Mutating a minibinder against a bacterial methyltransferase type 11 domain-containing protein

The binder covers a patch of target helix and neighbouring loops, where exposed leucines and methionines lie among a histidine and several charged side chains. The starting design, 74 residues long, meets this surface with its second and third helices and nearby loops. All structures and binding changes here are computed predictions, not measurements.

Target sequence: MKLHIGGKQPHPDWKILDIEARPEVDFVGNAANLEQFADDSIEMIYASHVLEHFYYNVNSELLCTLREWRRVLVPGGQLLISVPDLRTLCWLYLNPNLLPMERLHIMRMMFGGQLNEHDVHKVGLDVDILALYLGDAGFQAYEQVIEFNMFQDASSLRLMDTLISLNVIAIK

Starting binder sequence: NSLEELLKLLKEIYKKDPNNELALIDIAFVISMAEGIESGGLSKEEREKRLEKFKKYIIQVYKIEHPDYLPDIN

Here is the predicted structure of the unmutated complex.
């Protein structure tokens, strides 16, 4: 089984987990708690723009979530993660040639859309910081990629022709 | 005309999601750039280039968030 956490786009090879019940959702639940899945039972997890919504300190929520995702993955299973790339966003934000409109969209990507109280980013990640969390969670290897080529989502967004998502494949 | 297309898109987004204050701010900024009031010192040609890139970004965002608001996709 392949699990798409926070997915909105159905795919014949993927099951969707989301906190909101919708017609396309196969499993309703919190992404931080996958107790309905057995250890070593999932071949791949895809999570695009989900991880940045967890507290990096409160109850170790970010680390515990990554440990839960690792727990349900088969040995050698893959975790495909996309998050806002804080380092790239900071570099773009400081560019004196950016217009205020462009900077506001960078800010939205850093802090979330905030259309409701849950639409808030609680951590900013770059590849080095994400790798530390993946290592602490017990993933054996990771690779940064440009794109996944599977779903139309924020993982492929480009602002001023610059990819603004950090895309990583981690191996259990 | 990239400017007119962008304004039309942003206004449709705002009509369908009036709580999206970023869409409203973007409308005000695009009008200001069209009138030459808030241009960041850019030439007319550079403003058009930036507006075209911004239109591409907004279409991509709405394909993700609200695909039903983009009639050319259906």
């Amino acid at each position: 089984m392949k699990l798409h956490i926070g997915g909105k786009q159905p795919h014949p090879d993927w099951k969707i987990l989301d906190i909101e019940a919708r017609p396309e959702v196969d499993f309703v639940g919190n992404a931080a708690n996958l107790e309905q899945f057995a250890d070593d039972s999932i071949e791949m997890i895809y999570a695009s723009h989900v991880l940045e919504h967890f507290y990096y300190n409160v109850n170790s929520e970010l680390l515990c979530t990554l440990r839960e995702w690792r727990r349900v993955l088969v040995p050698g299973g893959q975790l495909l993660i996309s998050v806002p790339d804080l380092r790239t966003l900071c570099w773009l934000y400081l560019n004196p040639n950016l217009l205020p409109m462009e900077r506001l969209h960078i800010m939205r990507m850093m802090f979330g859309g905030q259309l409701n109280e849950h639409d808030v980013h609680k951590v900013g990640l770059d590849v080095d910081i994400l790798a530390l969390y993946l290592g602490d969670a017990g993933f054996q290897a990771y690779e940064q990629v440009i794109e996944f080529n599977m779903f139309q989502d924020a993982s492929s967004l480009r602002l001023m022709d610059t990819l603004i998502s950090l895309n990583v494949i981690a191996i259990k | 005309n990239s400017l007119e297309e962008l304004l039309k898109l942003l206004k449709e987004i705002y009509k369908k999601d009036p709580n999206n204050e970023l869409a409203l701010i973007d409308i005000a900024f695009v009008i200001s750039m069209a009138e030459g009031i808030e241009s960041g010192g850019l030439s007319k040609e550079e403003r058009e280039k930036r507006l075209e890139k911004f239109k591409k970004y907004i279409i991509q965002v709405y394909k993700i968030e609200h695909p039903d608001y983009l009639p050319d996709i259906n």

Trial 1. The mutation p.Ile64Tyr replaces a helix 3 residue that rests against target Asp153 and Leu157. It is predicted to be tolerated, and the starting design remains the running best. Tyrosine keeps the Asp153 contact but loses Leu157, so the larger ring appears to add nothing overall.

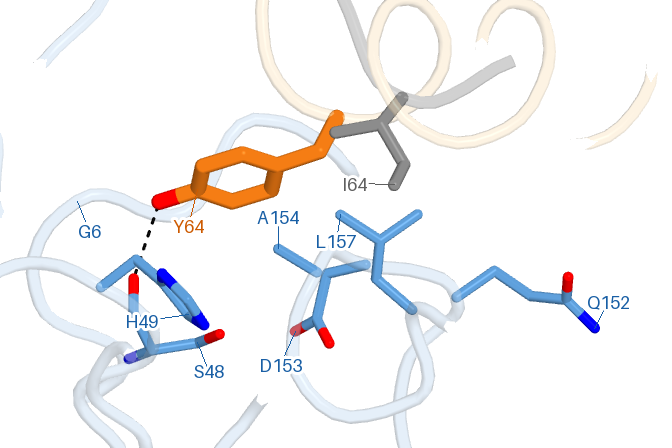
Binder p.Ile64Tyr near target Asp153 and Leu157, with the old side chain gray, the new one orange and target residues blue. In every panel, a dashed line is a polar contact in that particular model; a bond that most other predictions lack is treated as absent in the text.

Trial 2. In helix 2, p.Phe29His changes a ring that lies against target Met101. The variant scores about level with the running best and is not kept. Histidine still meets Met101, and binder Ile64 gains target Ala154; a smaller, more polar ring seems adequate in this pose.

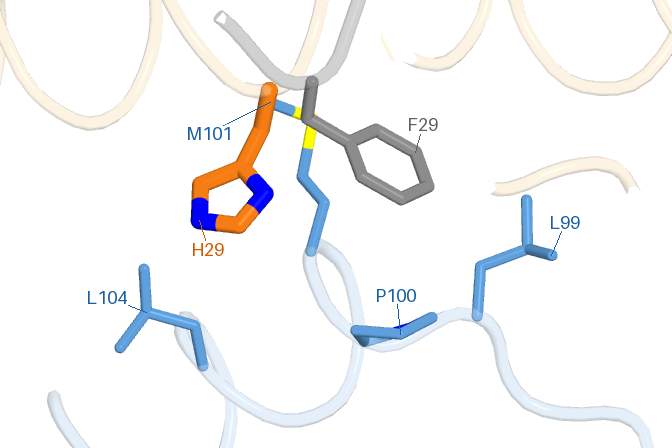
Binder p.Phe29His beside target Pro100, Met101 and Leu104.

Trial 3. The loop mutation p.Asp26Ala removes a carboxylate that touches and hydrogen-bonds to target His105. The result is expected to be a weaker binder and is dropped. Its placement on the target is uncertain, but losing the hydrogen bond is a plausible cause.

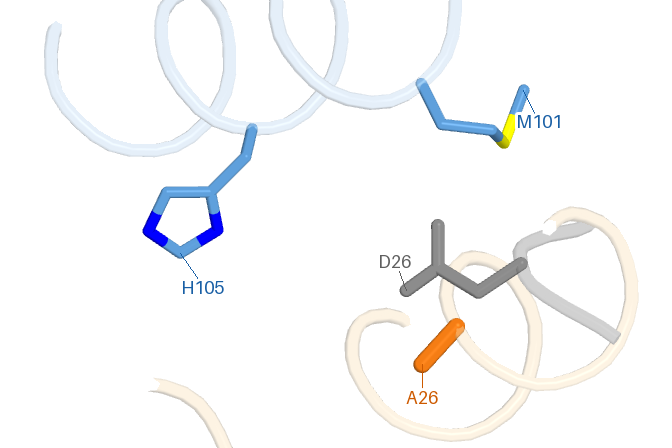
Binder p.Asp26Ala with target Met101 and His105.

Trial 4. In p.Asn19Ile/p.Ile58Ser, the loop asparagine has no consistent target contact, while the helix 3 isoleucine only grazes target His105. The pair scores below the running best and is set aside. No reliable pose emerges, and the sparse original contacts do not explain the loss.

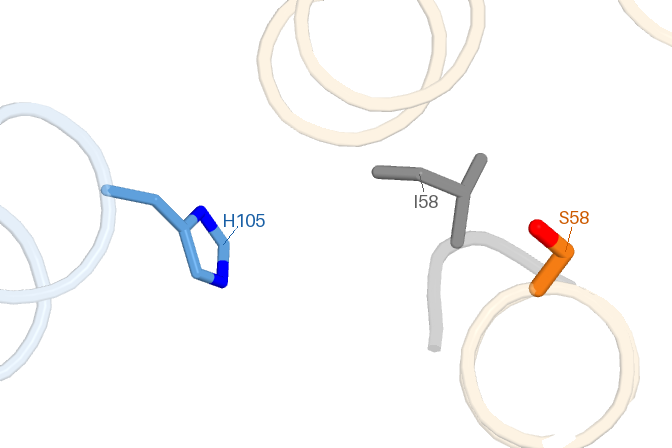
Binder p.Ile58Ser near target His105.

Trial 5. The mutation p.Met33Ile alters a helix 2 residue that leans on target Leu99. It is predicted to be advantageous, giving a new running best. Isoleucine touches both Leu99 and Met101, while binder Leu22 and Ile25 gain target Leu104. The branched side chain may seat the helix better on this hydrophobic patch than flexible methionine does.

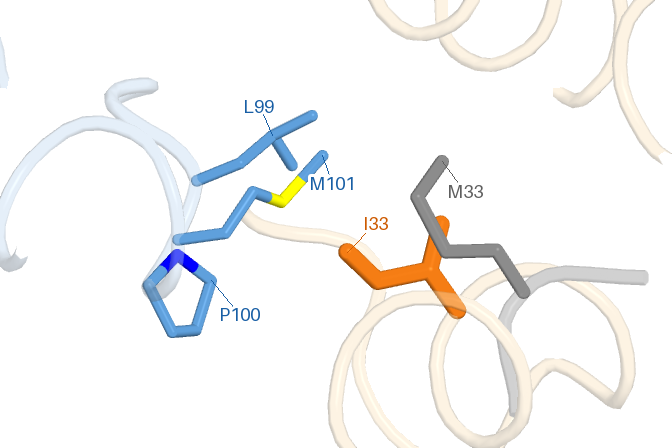
Binder p.Met33Ile beside target Leu99, Pro100 and Met101.

Trial 6. Next, p.Leu3Tyr/p.Gly36Ala enlarges residues in helices 1 and 2, neither in regular contact with the target. The variant scores far below the running best and is discarded. It cannot be placed with confidence. Disturbed packing within the binder is possible, but neither mutation is tested alone.

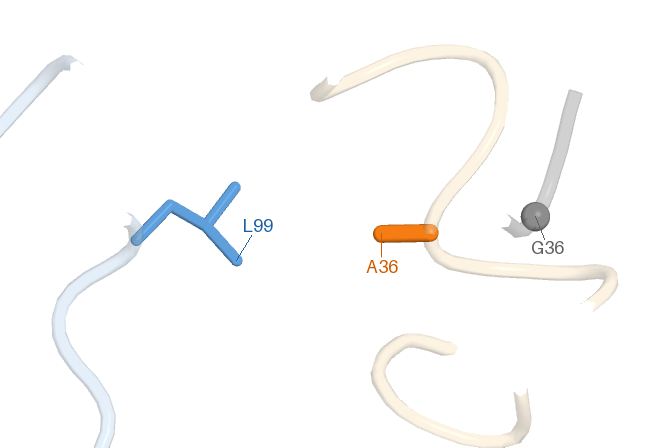
Binder p.Gly36Ala near target Leu99.

Trial 7. The combination p.Phe29Ile/p.Ile33Leu/p.Leu42Val reshapes three hydrophobic residues: Phe29 touches target Pro100 and Met101, Ile33 touches Leu99 and Met101, and loop residue Leu42 touches Asn97 and Leu99. It is predicted to be damaging and is not retained. With no dependable pose, one can only suggest that the three changes together spoil the fit to this patch.

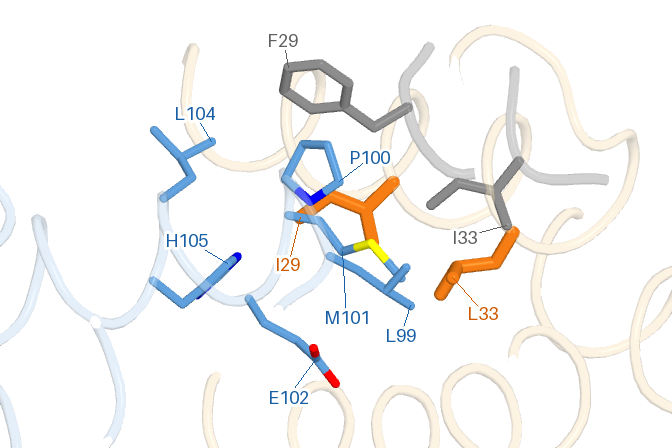
Binder p.Phe29Ile/p.Ile33Leu overlaid on the earlier pose, near target Leu99, Met101 and His105.

Trial 8. In p.Leu42Val/p.Arg50Lys/p.Glu65Ala, the leucine contacts target Asn97 and Leu99. On helix 3, Arg50 hydrogen-bonds to the target Asn97 backbone, touches Leu99 and forms a salt bridge with Glu102, while Glu65 pairs with target Arg108. A weaker binder is expected, so the running best stands. The new pose is unresolved. Alanine cannot form a salt bridge and lysine lacks arginine's spread of hydrogen-bond donors, though any of the three mutations could contribute.

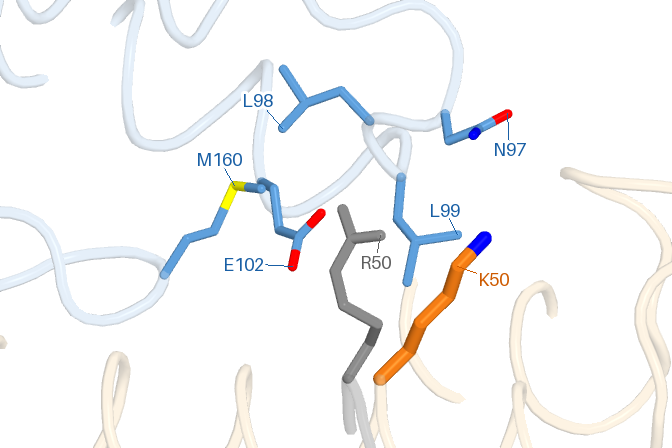
Binder p.Arg50Lys overlaid on the earlier pose, near target Asn97, Leu99 and Glu102.

Trial 9. The mutation p.Glu38Gly removes a helix 2 side chain that only brushes target Pro100. It is predicted to be tolerated, but is not carried forward. Glycine stays at the margin of Pro100; binder Asn20 gains target Leu115, and Phe29 gains target Leu104. The glutamate probably contributes little to the interface.

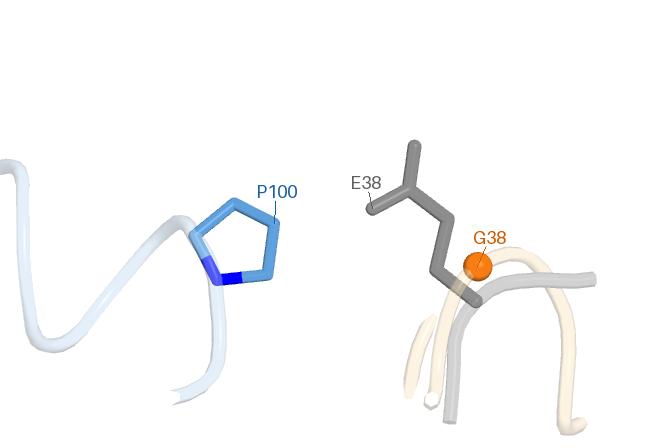
Binder p.Glu38Gly beside target Pro100.

Trial 10. In p.Ala23Ser/p.Gly36Ala/p.Lys53Leu, loop residue Ala23 and helix 2 residue Gly36 lack steady target contacts, while Lys53 on helix 3 lies against target Asp161 in a salt bridge. This variant scores far above the running best and replaces it. Ser23 stays clear of the target, Ala36 meets target Met101, and Leu53 settles on target Met160. The pose shifts: binder Asp26 pairs with target Arg108 and Phe29 gains target Leu104 and His105, while binder Leu22 leaves those two residues and Ile25 leaves Leu104. Nonpolar cover for both methionines may favor this seating, although no single mutation can be credited. Evidently, p.Gly36Ala, also present in trial 6, is not harmful in every setting.

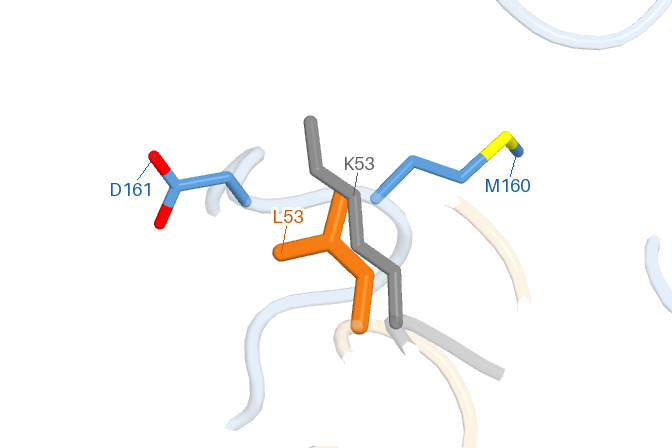
Binder p.Lys53Leu with target Met160 and Asp161.

Trial 11. Of the residues changed by p.Gly40Ser/p.Arg47Lys/p.Ile73Leu, loop residue Gly40 skims target Leu99; Arg47 in helix 3 and Ile73 near the chain's end have no stable target contact. The variant is expected to be a stronger binder, and all three mutations are kept. Binder Ser40 and Leu42 now rest on Leu99, while Lys47 and Leu73 remain outside the interface. Closer enclosure of Leu99 is a likely explanation, though the serine is not tested separately.

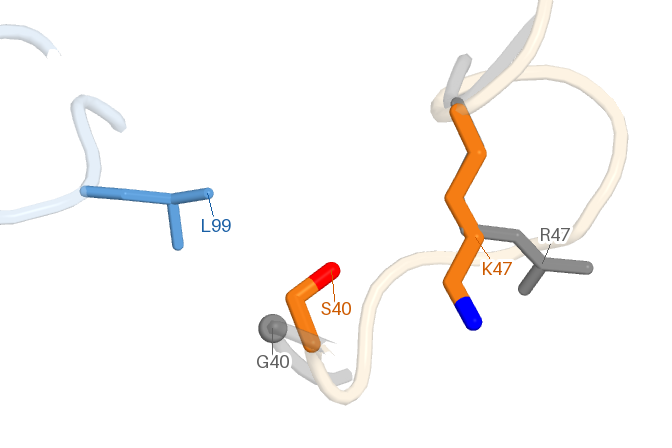
Binder p.Gly40Ser/p.Arg47Lys with target Leu99.

Trial 12. The pair p.Asn19Lys/p.Ile33Leu changes a loop residue without a regular target partner and an isoleucine that now touches target Met101 and His105. It is predicted to be advantageous and becomes the running best. Lys19 also finds no partner, whereas Leu33 keeps both contacts and adds target Glu102. Leucine may suit the shifted pose; in trial 7 it had a different background and different companions. An indirect effect of Lys19 remains possible.

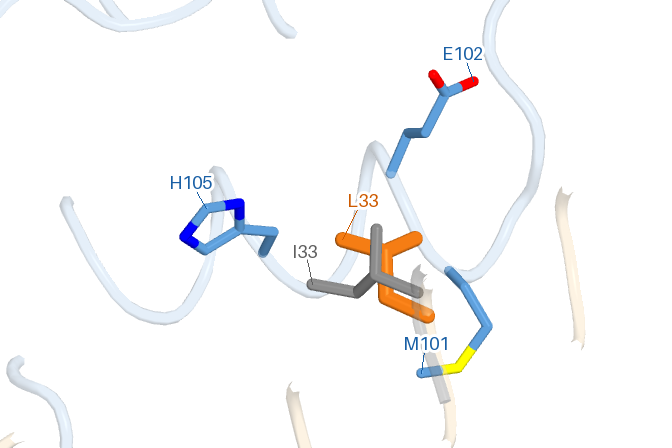
Binder p.Ile33Leu among target Met101, Glu102 and His105.

Trial 13. The mutation p.Arg50Ser shortens the side chain that hydrogen-bonds to the target Asn97 backbone and lies along Glu102 in a salt bridge. A much weaker binder is expected, and arginine stays. Serine hardly reaches Glu102 and makes neither polar interaction, suggesting that this site needs both length and positive charge.

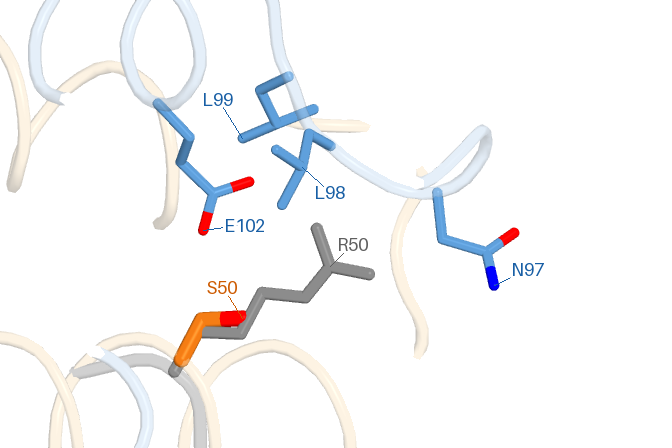
Binder p.Arg50Ser near target Asn97 and Glu102.

Trial 14. In p.Phe29Glu/p.Leu53Phe/p.Lys63Arg, Phe29 contacts target Met101, Leu104, His105 and Arg108, Leu53 contacts Met160 and Asp161, and Lys63 on helix 3 has a backbone hydrogen bond to target Gln152. The combination is predicted to be severely damaging and is dropped. Phe53 and Arg63 preserve their predecessors' contacts. Glu29 hydrogen-bonds to His105 and pairs with Arg108, which loses its salt bridge to binder Asp26. Binder Leu24 gains a backbone hydrogen bond to Arg108, and Phe54 gains target Glu102 and Leu159. These additions probably fail to replace the ring's broad nonpolar contact, though the other two mutations may share the cost.

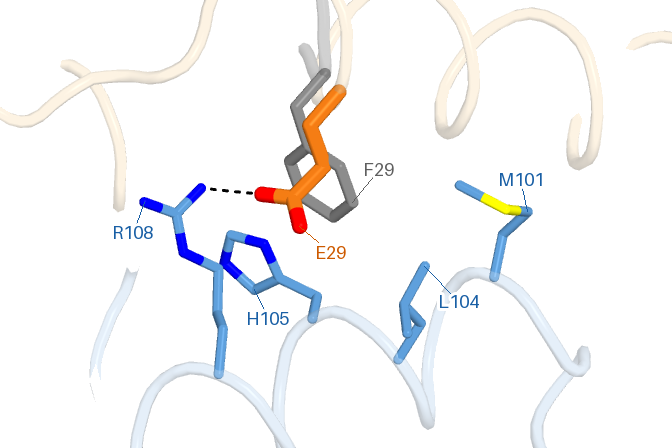
Binder p.Phe29Glu among target Met101, Leu104, His105 and Arg108.

Trial 15. The pair p.Asp26Arg/p.Ile37Ala changes an aspartate that pairs with target Arg108 and touches Leu115, and a helix 2 isoleucine resting on target Leu99. It scores far below the running best, which is retained. Arg26 has no steady partner and Ala37 scarcely meets Leu99. Binder Ile25, Ser32 and Lys56 gain contacts, but Leu33 and Phe54 lose target His105, and Ile64 loses target Leu157. Repulsion from Arg108 and reduced cover of Leu99 could both contribute.

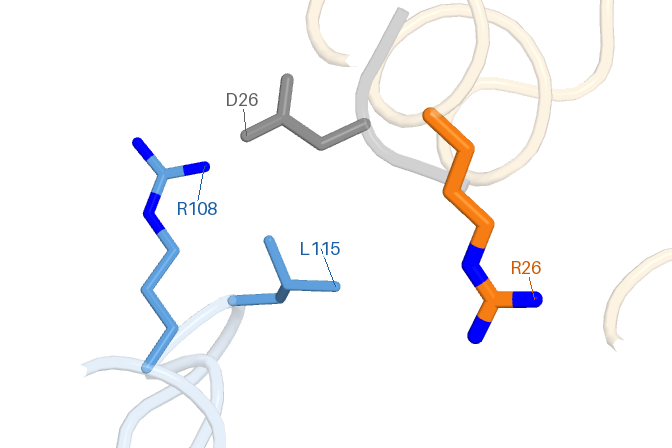
Binder p.Asp26Arg with target Arg108 and Leu115.

Trial 16. The combination p.Ala36Gly/p.Ser40Gly/p.Lys47Arg restores three starting residues. Ala36 sits against target Met101, Ser40 against target Leu99, and Lys47 has no lasting contact. The variant is expected to be a far weaker binder and is not kept. Both glycines only graze Leu99, and Arg47 stays unengaged. Lost packing and greater backbone flexibility are plausible causes.

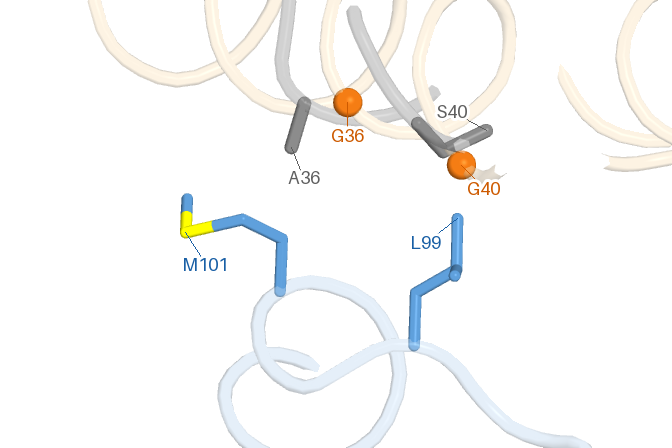
Binder p.Ala36Gly/p.Ser40Gly beside target Leu99 and Met101.

The best design overall comes from trial 12 and carries p.Asn19Lys/p.Ala23Ser/p.Met33Leu/p.Gly36Ala/p.Gly40Ser/p.Arg47Lys/p.Lys53Leu/p.Ile73Leu. It is expected to be a much stronger binder than the starting design, and its interface is predicted with confidence.

Final binder sequence: NSLEELLKLLKEIYKKDPKNELSLIDIAFVISLAEAIESSGLSKEEKEKRLELFKKYIIQVYKIEHPDYLPDLN

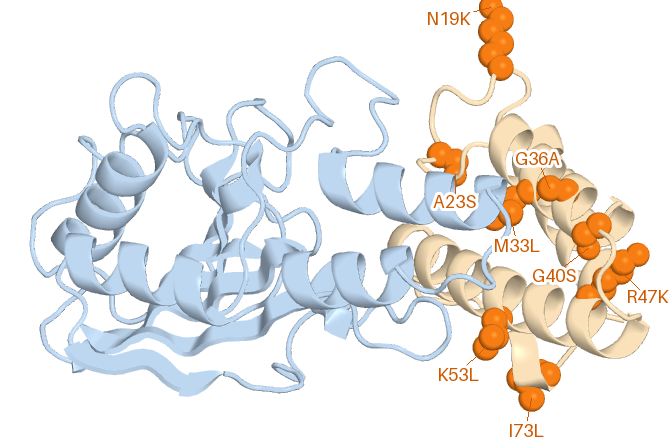
The final complex, with the target pale blue, the binder pale orange and side chains that differ from the start as orange spheres.

Against this target, the predictions favor close, largely nonpolar cover of Leu99, Met101 and His105. The binder supplies it through an aromatic ring at 29, leucine at 33, Ile37 and Leu42, with small side chains at 36 and 40. Along helix 3, Leu53 covers target Met160, Phe54 and Tyr57 meet His105, and Tyr57, Gln60, Val61 and Ile64 surround Leu157, although most of these positions are untested. The favored charged partners are binder Arg50, for target Glu102 and the Asn97 backbone, and binder Asp26, for target Arg108.

Single mutations argue against trimming Arg50 or Asp26 to small, neutral residues. Combined mutations argue, less directly, against a positive charge at 26, a carboxylate at 29, alanine at 37, and glycines at 36 and 40. Context also matters: Leu33 and Ala36 each appear in a variant predicted to be weaker before entering the best design.